# Shaping a nanobody against CbpM

The target, chaperone modulatory protein CbpM from Betaproteobacteria: MSRTPSTVVCEAVELIEGDALSVEQLARLCGVAPQWVLARVRDELLSATWRGGVCTFSATTVWRAQQMAAIERQFDADPALAALVADLSEELQRLRAELAYCRARGL

The starting binder, a 117-residue nanobody (VHH): QVQLQESGGGLVQAGGSLRLSCKASGIIFRRFQFTWYRQAPGKERELVALITNGGTDATVDSVKGRFTISRDNVQNTVYLEMNNLKPEDTAVYYCNAHDGYEGLDYWGQGTQVTVSS

Predicted complex (target, then binder):
């Protein structure tokens, strides 16, 4: 498997994974237009997997995209700010998981 | 203690139907996004269907029109209704519960679905 950036949005390589969510499905799950999703992928605020010019999304991306959309709506936030909040939330989740692991091991 | 218990798997002939259930306990059910994954022998685990905490759902293209995910916030149960089953649907099906607000992620033990020709 190899990965090479596409000319437009993110690196696009023929991928081997099973089915994943489409742009249209992610947009519907988040209550946004498909163009919103594509713009956030173009600006590298959402990660996508590309297969022959078609982008797909993991289930974990749903949570991030919903959070970003909600923050943009609730606060009239710039997309970059909404993405920063999502980044901070994800880092907090990672740290909490590490702490839980350490506590289970008596560290 | 958190527990996700899948049930409803089994052996069925092609064209048949099954309804999988994922009963959750020990969590605030309404806060969780639920996902069904499946894994056939020798293959990577793949997404099948997802339902958000708000009740919006999606299914992947390979099962679109045949599988339906739903949730019952009173019974704390997520369902996967599988119709027109095909041999390629044979796999262990796993329920996943995710709460991104707290970073909580839970898995069931899986239930086997076998579709014969």
């Amino acid at each position: 498997m190899s990965r090479t950036p596409s000319t437009v949005v993110c690196e696009a390589v023929e991928l081997i994974e099973g089915d994943a969510l489409s742009v249209e499905q992610l947009a519907r799950l988040c209550g946004v237009a498909p163009q919103w999703v594509l713009a956030r992928v173009r600006d590298e605020l959402l990660s996508a997997t590309w297969r022959g010019g078609v982008c797909t999304f993991s289930a974990t991306t749903v949570w991030r995209a919903q959070q970003m959309a909600a923050i943009e709506r609730q606060f009239d936030a710039d997309p970059a700010l909404a993405a920063l909040v999502a980044d901070l939330s994800e880092e907090l989740q990672r740290l909490r998981a590490e702490l839980a692991y350490c506590r289970a091991r008596g560290l | 203690q958190v527990q996700l218990q899948e049930s409803g798997g089994g052996l069925v002939q092609a064209g048949g139907s099954l309804r999988l259930s994922c009963k959750a306990s020990g969590i605030i059910f309404r806060r969780f996004q639920f996902t069904w994954y499946r894994q056939a022998p020798g293959k990577e685990r793949e997404l099948v269907a997802l339902i958000t905490n708000g009740g919006t759902d999606a299914t992947v293209d390979s099962v679109k029109g045949r599988f339906t995910i739903s949730r019952d916030n009173v019974q704390n149960t997520v369902y996967l209704e599988m119709n027109n089953l095909k041999p390629e649907d044979t796999a262990v099906y796993y329920c996943n519960a995710h709460d991104g607000y707290e970073g909580l992620d839970y898995w069931g033990q899986g239930t086997q679905v076998t579709v014969s020709s």

Numbering runs sequentially along each chain, without an antibody numbering scheme. All structures and binding effects here are model predictions, and none is an experimental finding.

The site is mostly helical. In the starting model, the binder's CDR2 lies against target Q25, R28, L29 and A59, while its framework meets the target loop around A20 and L21. Binder Q33 in CDR1 reaches target A59 and V62, and CDR3 contacts target W63, Q93 and R96.

Each design makes one change to the current lead, the best design so far, and is compared with it. The first lead is the starting binder.

## Design 1: A58H

Is there reason to worry that A58H, in CDR2, will harm binding?

Prediction: Yes, binding is expected to worsen greatly.

The binder's A58 rests its methyl group against target Q25 and L29. With histidine there, the model cannot place the binder reliably. A polar ring may be too large for this close approach, although there are no dependable new contacts to confirm it. Alanine stays.

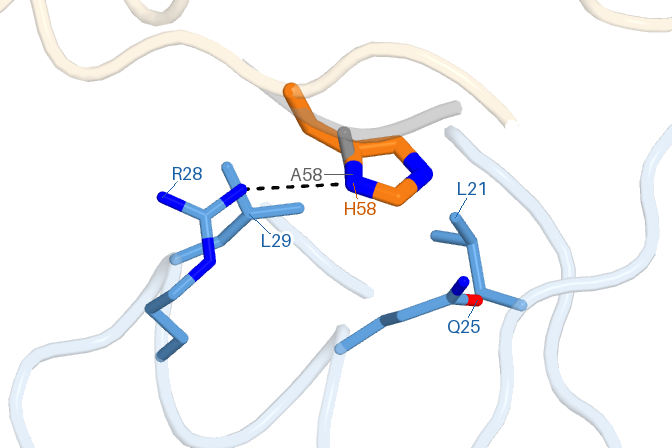
A58H is shown near target L21, Q25, R28 and L29, with the old side chain gray, the new one orange and target residues blue. Dashes in these pictures mark polar contacts in a single prediction; the text counts only contacts that most of the models share.

## Design 2: A58F

Is A58F, at the same position, a favorable change for binding?

Prediction: No, it is strongly unfavorable.

Phenylalanine might seem a natural partner for target L29, which the alanine touches along with Q25, but again no trustworthy complex emerges. Since a polar ring and a nonpolar ring fare alike, size is the likelier obstacle. The current lead keeps A58.

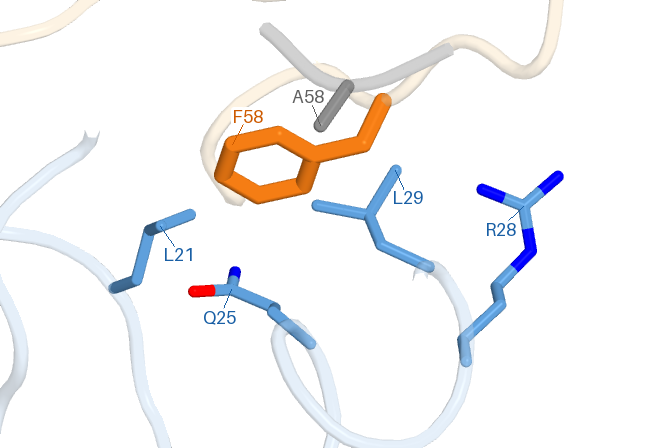
A58F is shown with target L21, Q25, R28 and L29.

## Design 3: D99T

Suppose D99T is introduced in CDR3. What happens to binding?

Prediction: Binding decreases.

The binder's aspartate only grazes target W63, whereas threonine settles against it. Elsewhere, however, binder E102 loses its salt bridge with target R96. The branched side chain may alter the loop enough to cost more than the new contact provides. The change is dropped.

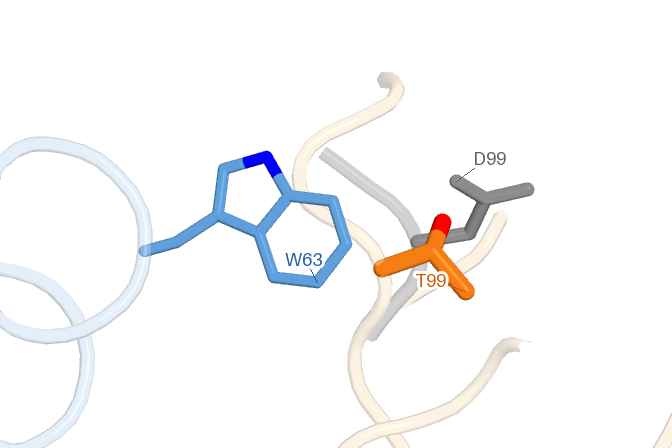
D99T is shown beside target W63.

## Design 4: G100S

What does G100S, in CDR3, do to affinity?

Prediction: It raises it, and this design becomes the current lead.

Glycine and serine both form a backbone hydrogen bond to target Q93, so the differences lie elsewhere. Binder Q33 trades its hydrogen bond to the backbone of target A59 for one to Q66. Binder Q33 and L50 also come to rest against target W63, while binder Y101 leaves it. Serine is less flexible than glycine and may steady CDR3 in a shape that allows this arrangement.

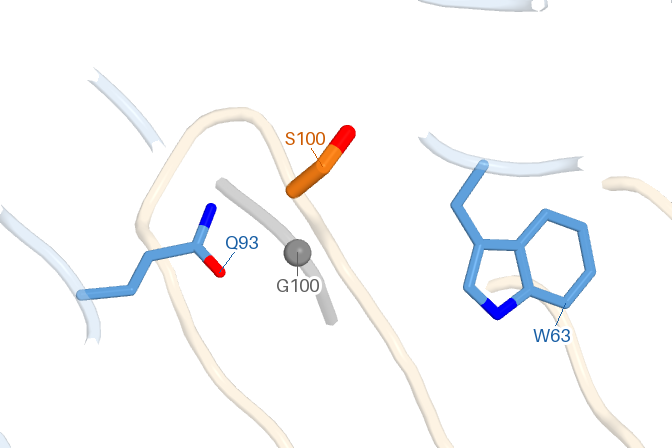
G100S is shown with target W63 and Q93.

## Design 5: Y101F

How would binding shift if CDR3 took on Y101F?

Prediction: It would probably strengthen, so the change joins G100S in the current lead.

The tyrosine has no persistent contact with the target. Phenylalanine lies against target Q67 and I71, and the binder shifts its position. Binder S100 now touches target Q67, and its backbone hydrogen bond moves from Q93 to S89. Binder D105 meets target Q93, while binder A58 parts from Q25.

Burying a hydroxyl without a hydrogen-bond partner is costly, so removing it plausibly lets the ring settle beside the nonpolar I71.

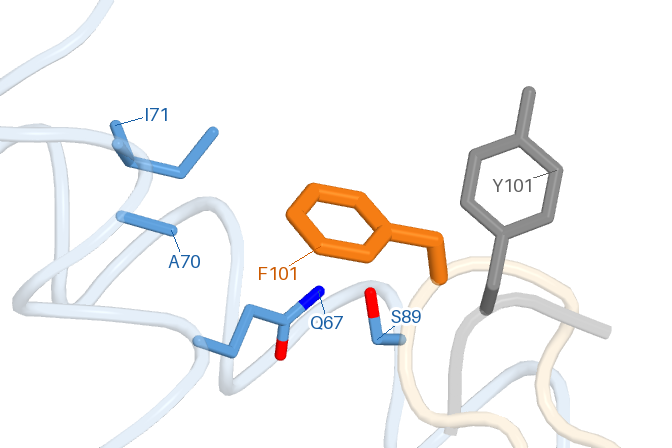
Y101F is shown with target Q67, A70, I71 and S89.

## Design 6: D105G

Is binding tighter or looser after D105G, in CDR3?

Prediction: Looser.

The aspartate leans on target Q93, but glycine holds no lasting contact. The binder moves, restoring the contact between its A58 and target Q25. Binder S100 and F101 both lose target Q67, and the S100 backbone bond to target S89 disappears. The aspartate may help brace the loop, whereas glycine adds flexibility. D105 stays.

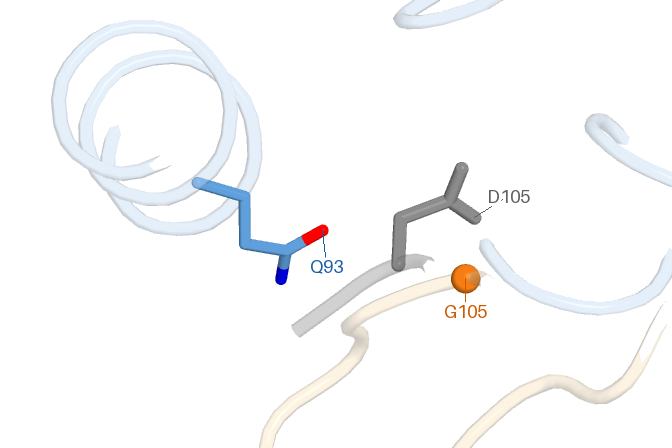
D105G is shown beside target Q93.

## Design 7: G103P

Should we be concerned about what G103P, in CDR3, does to binding?

Prediction: Yes, binding is expected to worsen.

The glycine skims target S89, L92, Q93 and R96. Proline makes fuller contact with the first three, but binder S100 and F101 come away from target Q67, and S100 loses its bond to target S89. Proline's added bulk or restricted backbone may displace these neighbors. The current lead is unchanged.

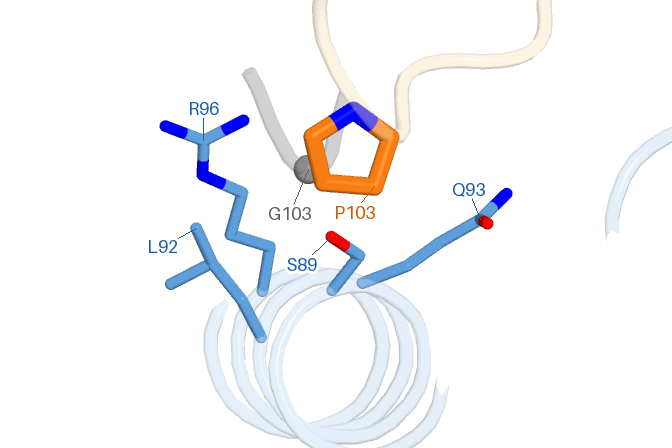
G103P is shown with target S89, L92, Q93 and R96.

## Design 8: Q33N

Does Q33N, in CDR1, count as a favorable change for binding?

Prediction: Yes, it is favorable, and it is carried forward with G100S and Y101F.

Both amides touch target W63 and hydrogen-bond to target Q66. The gains appear in CDR2, where binder T52 reaches W63 and binder N53 bonds to Q66. Asparagine is one methylene shorter, which may let CDR2 draw closer while preserving the chemistry at position 33.

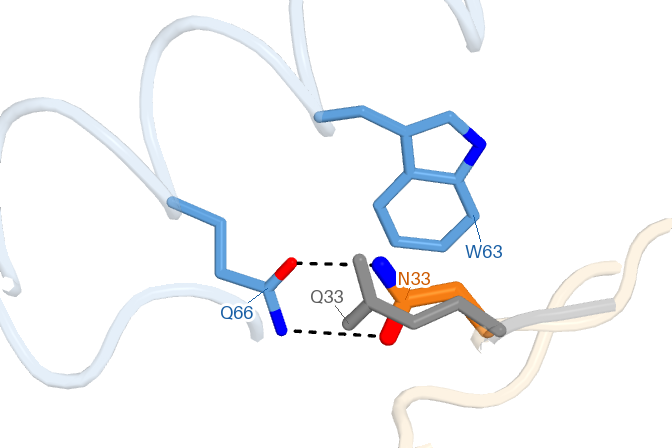
Q33N is shown with target W63 and Q66.

## Design 9: G103L

If G103L goes into CDR3, what becomes of binding?

Prediction: Binding decreases sharply.

Leucine presses against target S89, L92 and Q93, which glycine only brushes. Meanwhile, binder S100 loses both its contact with target Q67 and its bond to S89, and binder T52 leaves target W63. As with proline, a side chain here seems to crowd the helix and unseat more useful contacts. Glycine stays.

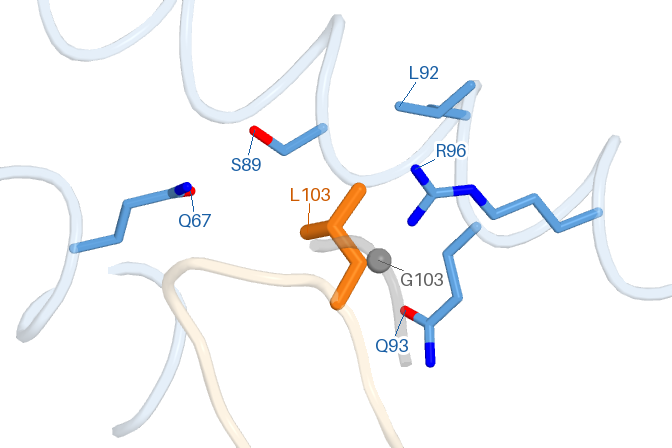
G103L is shown with target Q67, S89, L92, Q93 and R96.

## Design 10: G103P with N33 present

What does G103P do to affinity now that the current lead carries Q33N?

Prediction: It lowers it substantially.

In place of glycine's light touch along the helix, proline rests on target S89 alone. Binder S100 and F101 again lose target Q67, and the S100 bond to S89 breaks. Binder S62 gains a hydrogen bond to target D19, which apparently cannot compensate. Proline is set aside in both backgrounds, supporting the inference that this position needs glycine's small size or backbone freedom.

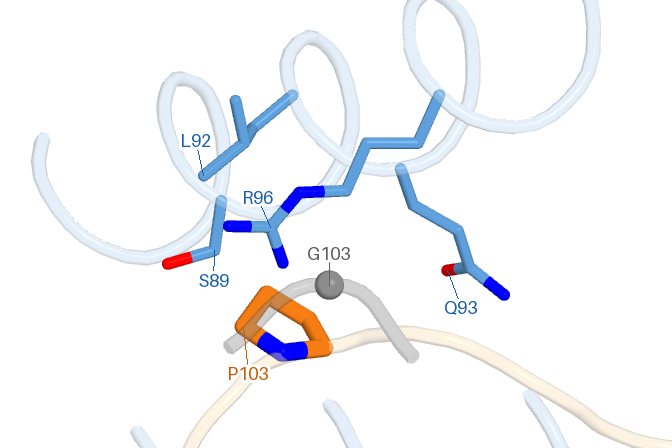
G103P is shown in the N33 background with target S89, L92, Q93 and R96.

## Design 11: T35W

How would binding respond to T35W, in CDR1?

Prediction: It would likely weaken a great deal.

The threonine sits at the edge of contact with target A59 and W63. With tryptophan, the model finds no dependable binding position. A light contact need not mean there is a cavity to fill, and the indole is probably too big for the space. T35 is retained.

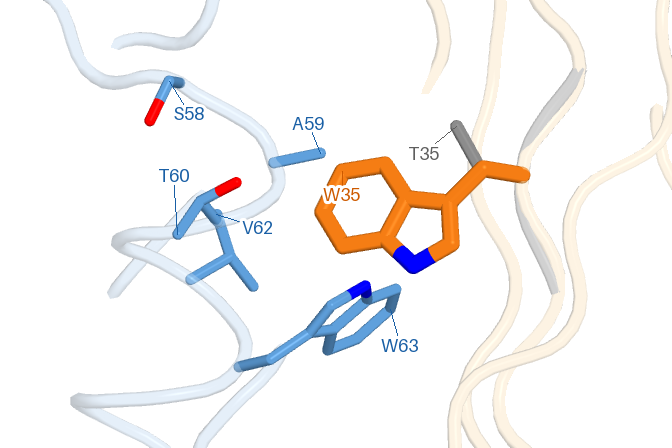
T35W is shown with the variant laid onto the earlier design's pose, near target S58, A59, T60, V62 and W63.

## Design 12: N33H

Does N33H, in CDR1, make binding tighter or looser?

Prediction: Looser.

Histidine keeps the asparagine's contact with target W63 but not its hydrogen bond to target Q66. Binder N53 loses its own bond to Q66 too. Both amides tried at position 33 can form this bond, suggesting that the ring presents its polar atoms at a less suitable angle. N33 stays.

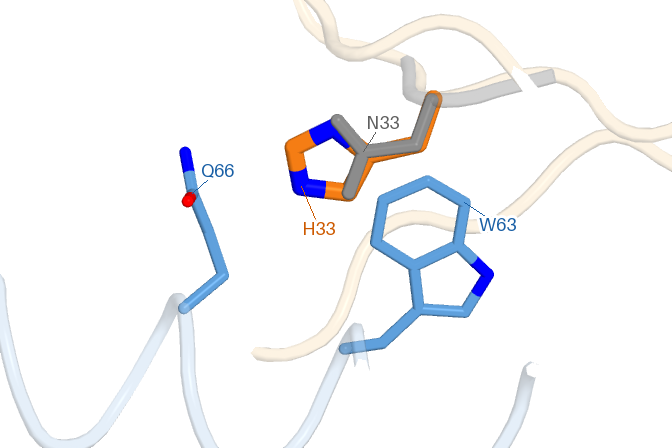
N33H is shown with target W63 and Q66.

## Design 13: D57T

Is D57T, in CDR2, a threat to binding?

Prediction: No, it seems to leave binding about the same.

The aspartate's backbone hydrogen bond to target R28 gives way to glancing contacts between threonine and target R28 and L29. Binder S62 gains a bond to target D19, while binder V60 leaves target A20. These differences may roughly cancel, and the current lead keeps D57.

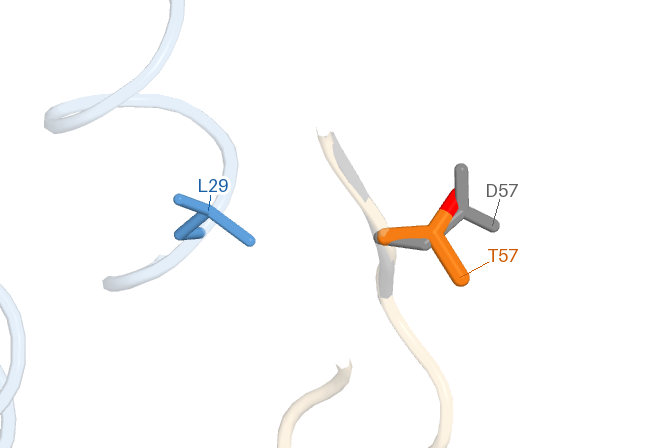
D57T is shown beside target L29.

## Design 14: N53D

Would you call N53D, in CDR2, favorable for binding?

Prediction: It is neutral, neither clearly helpful nor harmful.

Aspartate hydrogen-bonds to target Q66 just as asparagine does. Both are similar in size and can accept a bond from glutamine's amide, which probably explains the tolerance. Binder V60 loses touch with target A20, with little apparent consequence. N53 remains.

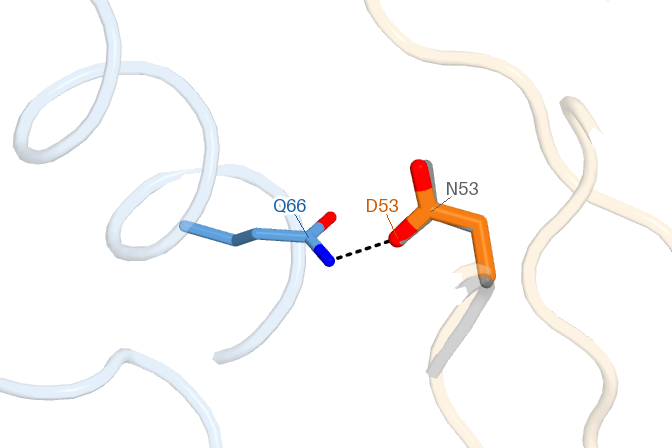
N53D is shown beside target Q66.

## Design 15: S100Y

Suppose CDR3 receives S100Y. What happens to binding?

Prediction: Binding falls steeply.

Serine touches target Q67 and bonds through its backbone to target S89. Tyrosine lies against Q66 and Q67 but lacks that bond. Binder F101 loses target Q67 and I71, and binder T52 loses target W63. There appears to be room for serine, while a large ring displaces its neighbor F101. The change is dropped.

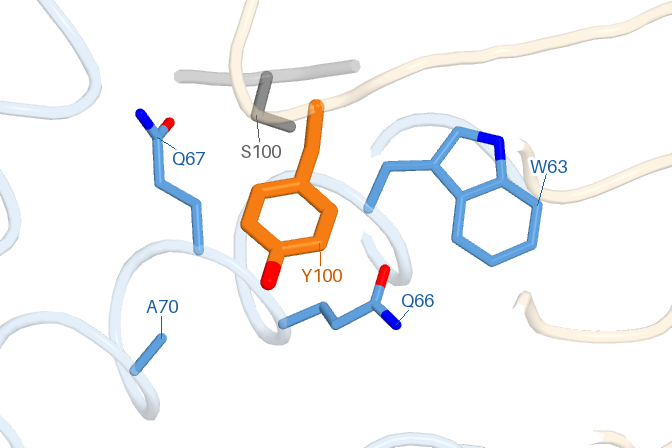
S100Y is shown with target W63, Q66, Q67 and A70.

## Design 16: D105Q

What effect does D105Q, in CDR3, have on affinity?

Prediction: It lowers it greatly.

Glutamine only brushes target Q93, where aspartate sits firmly. Binder S100 loses its contacts with target Q67 and S89, and binder V60 leaves target A20. Neither glycine nor a longer, neutral side chain preserves the S100 contacts. Aspartate's length or charge may hold the loop in place, but the contacts do not reveal which. D105 stays.

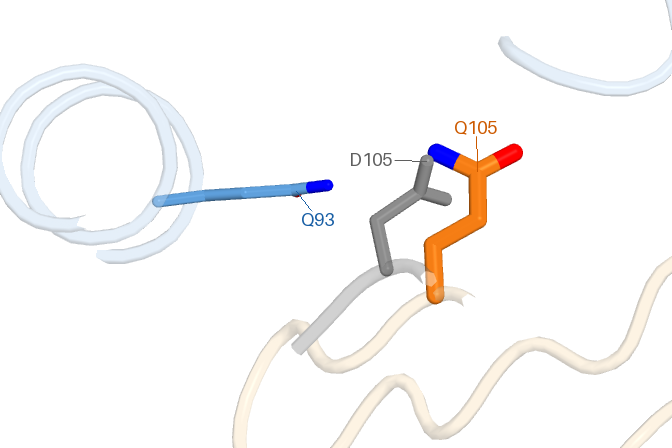
D105Q is shown beside target Q93.

## The final design

The best design overall is design 8, combining Q33N, G100S and Y101F. It is predicted to bind far better than the starting nanobody, and the model is confident in its interface.

Final sequence: QVQLQESGGGLVQAGGSLRLSCKASGIIFRRFNFTWYRQAPGKERELVALITNGGTDATVDSVKGRFTISRDNVQNTVYLEMNNLKPEDTAVYYCNAHDSFEGLDYWGQGTQVTVSS

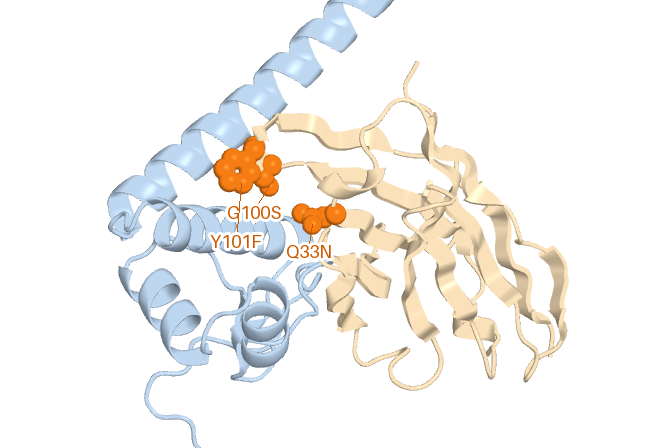
The whole final complex is shown with the target pale blue, the binder pale orange and the side chains that differ from the start as orange spheres.

## What this target wants from a binder

The predictions favor compact polar residues around target W63 and Q66. Asparagine does best of those tried at binder position 33, and either asparagine or aspartate serves at 53. Binder L50, T52 and H98 also surround W63. Binder L47, L50, T56 and A58 cover the nonpolar patch at target L21 and L29, although only position 58 is tested among them.

In CDR3, the models favor a small serine at 100, bonded through its backbone to target S89, and a nonpolar phenylalanine at 101 against target Q67 and I71. They also prefer aspartate at 99, glycine at 103 and aspartate at 105, the last beside target Q93. Binder E102 and L104 meet target R96.

The predictions argue against rings at binder positions 35, 58 and 100, histidine at 33, and proline or leucine at 103. Position 57 tolerates threonine. Above all, they favor keeping S100 and F101 seated, since every design that pulls either from target Q67 is predicted to bind less well, even when the changed residue gains contacts of its own.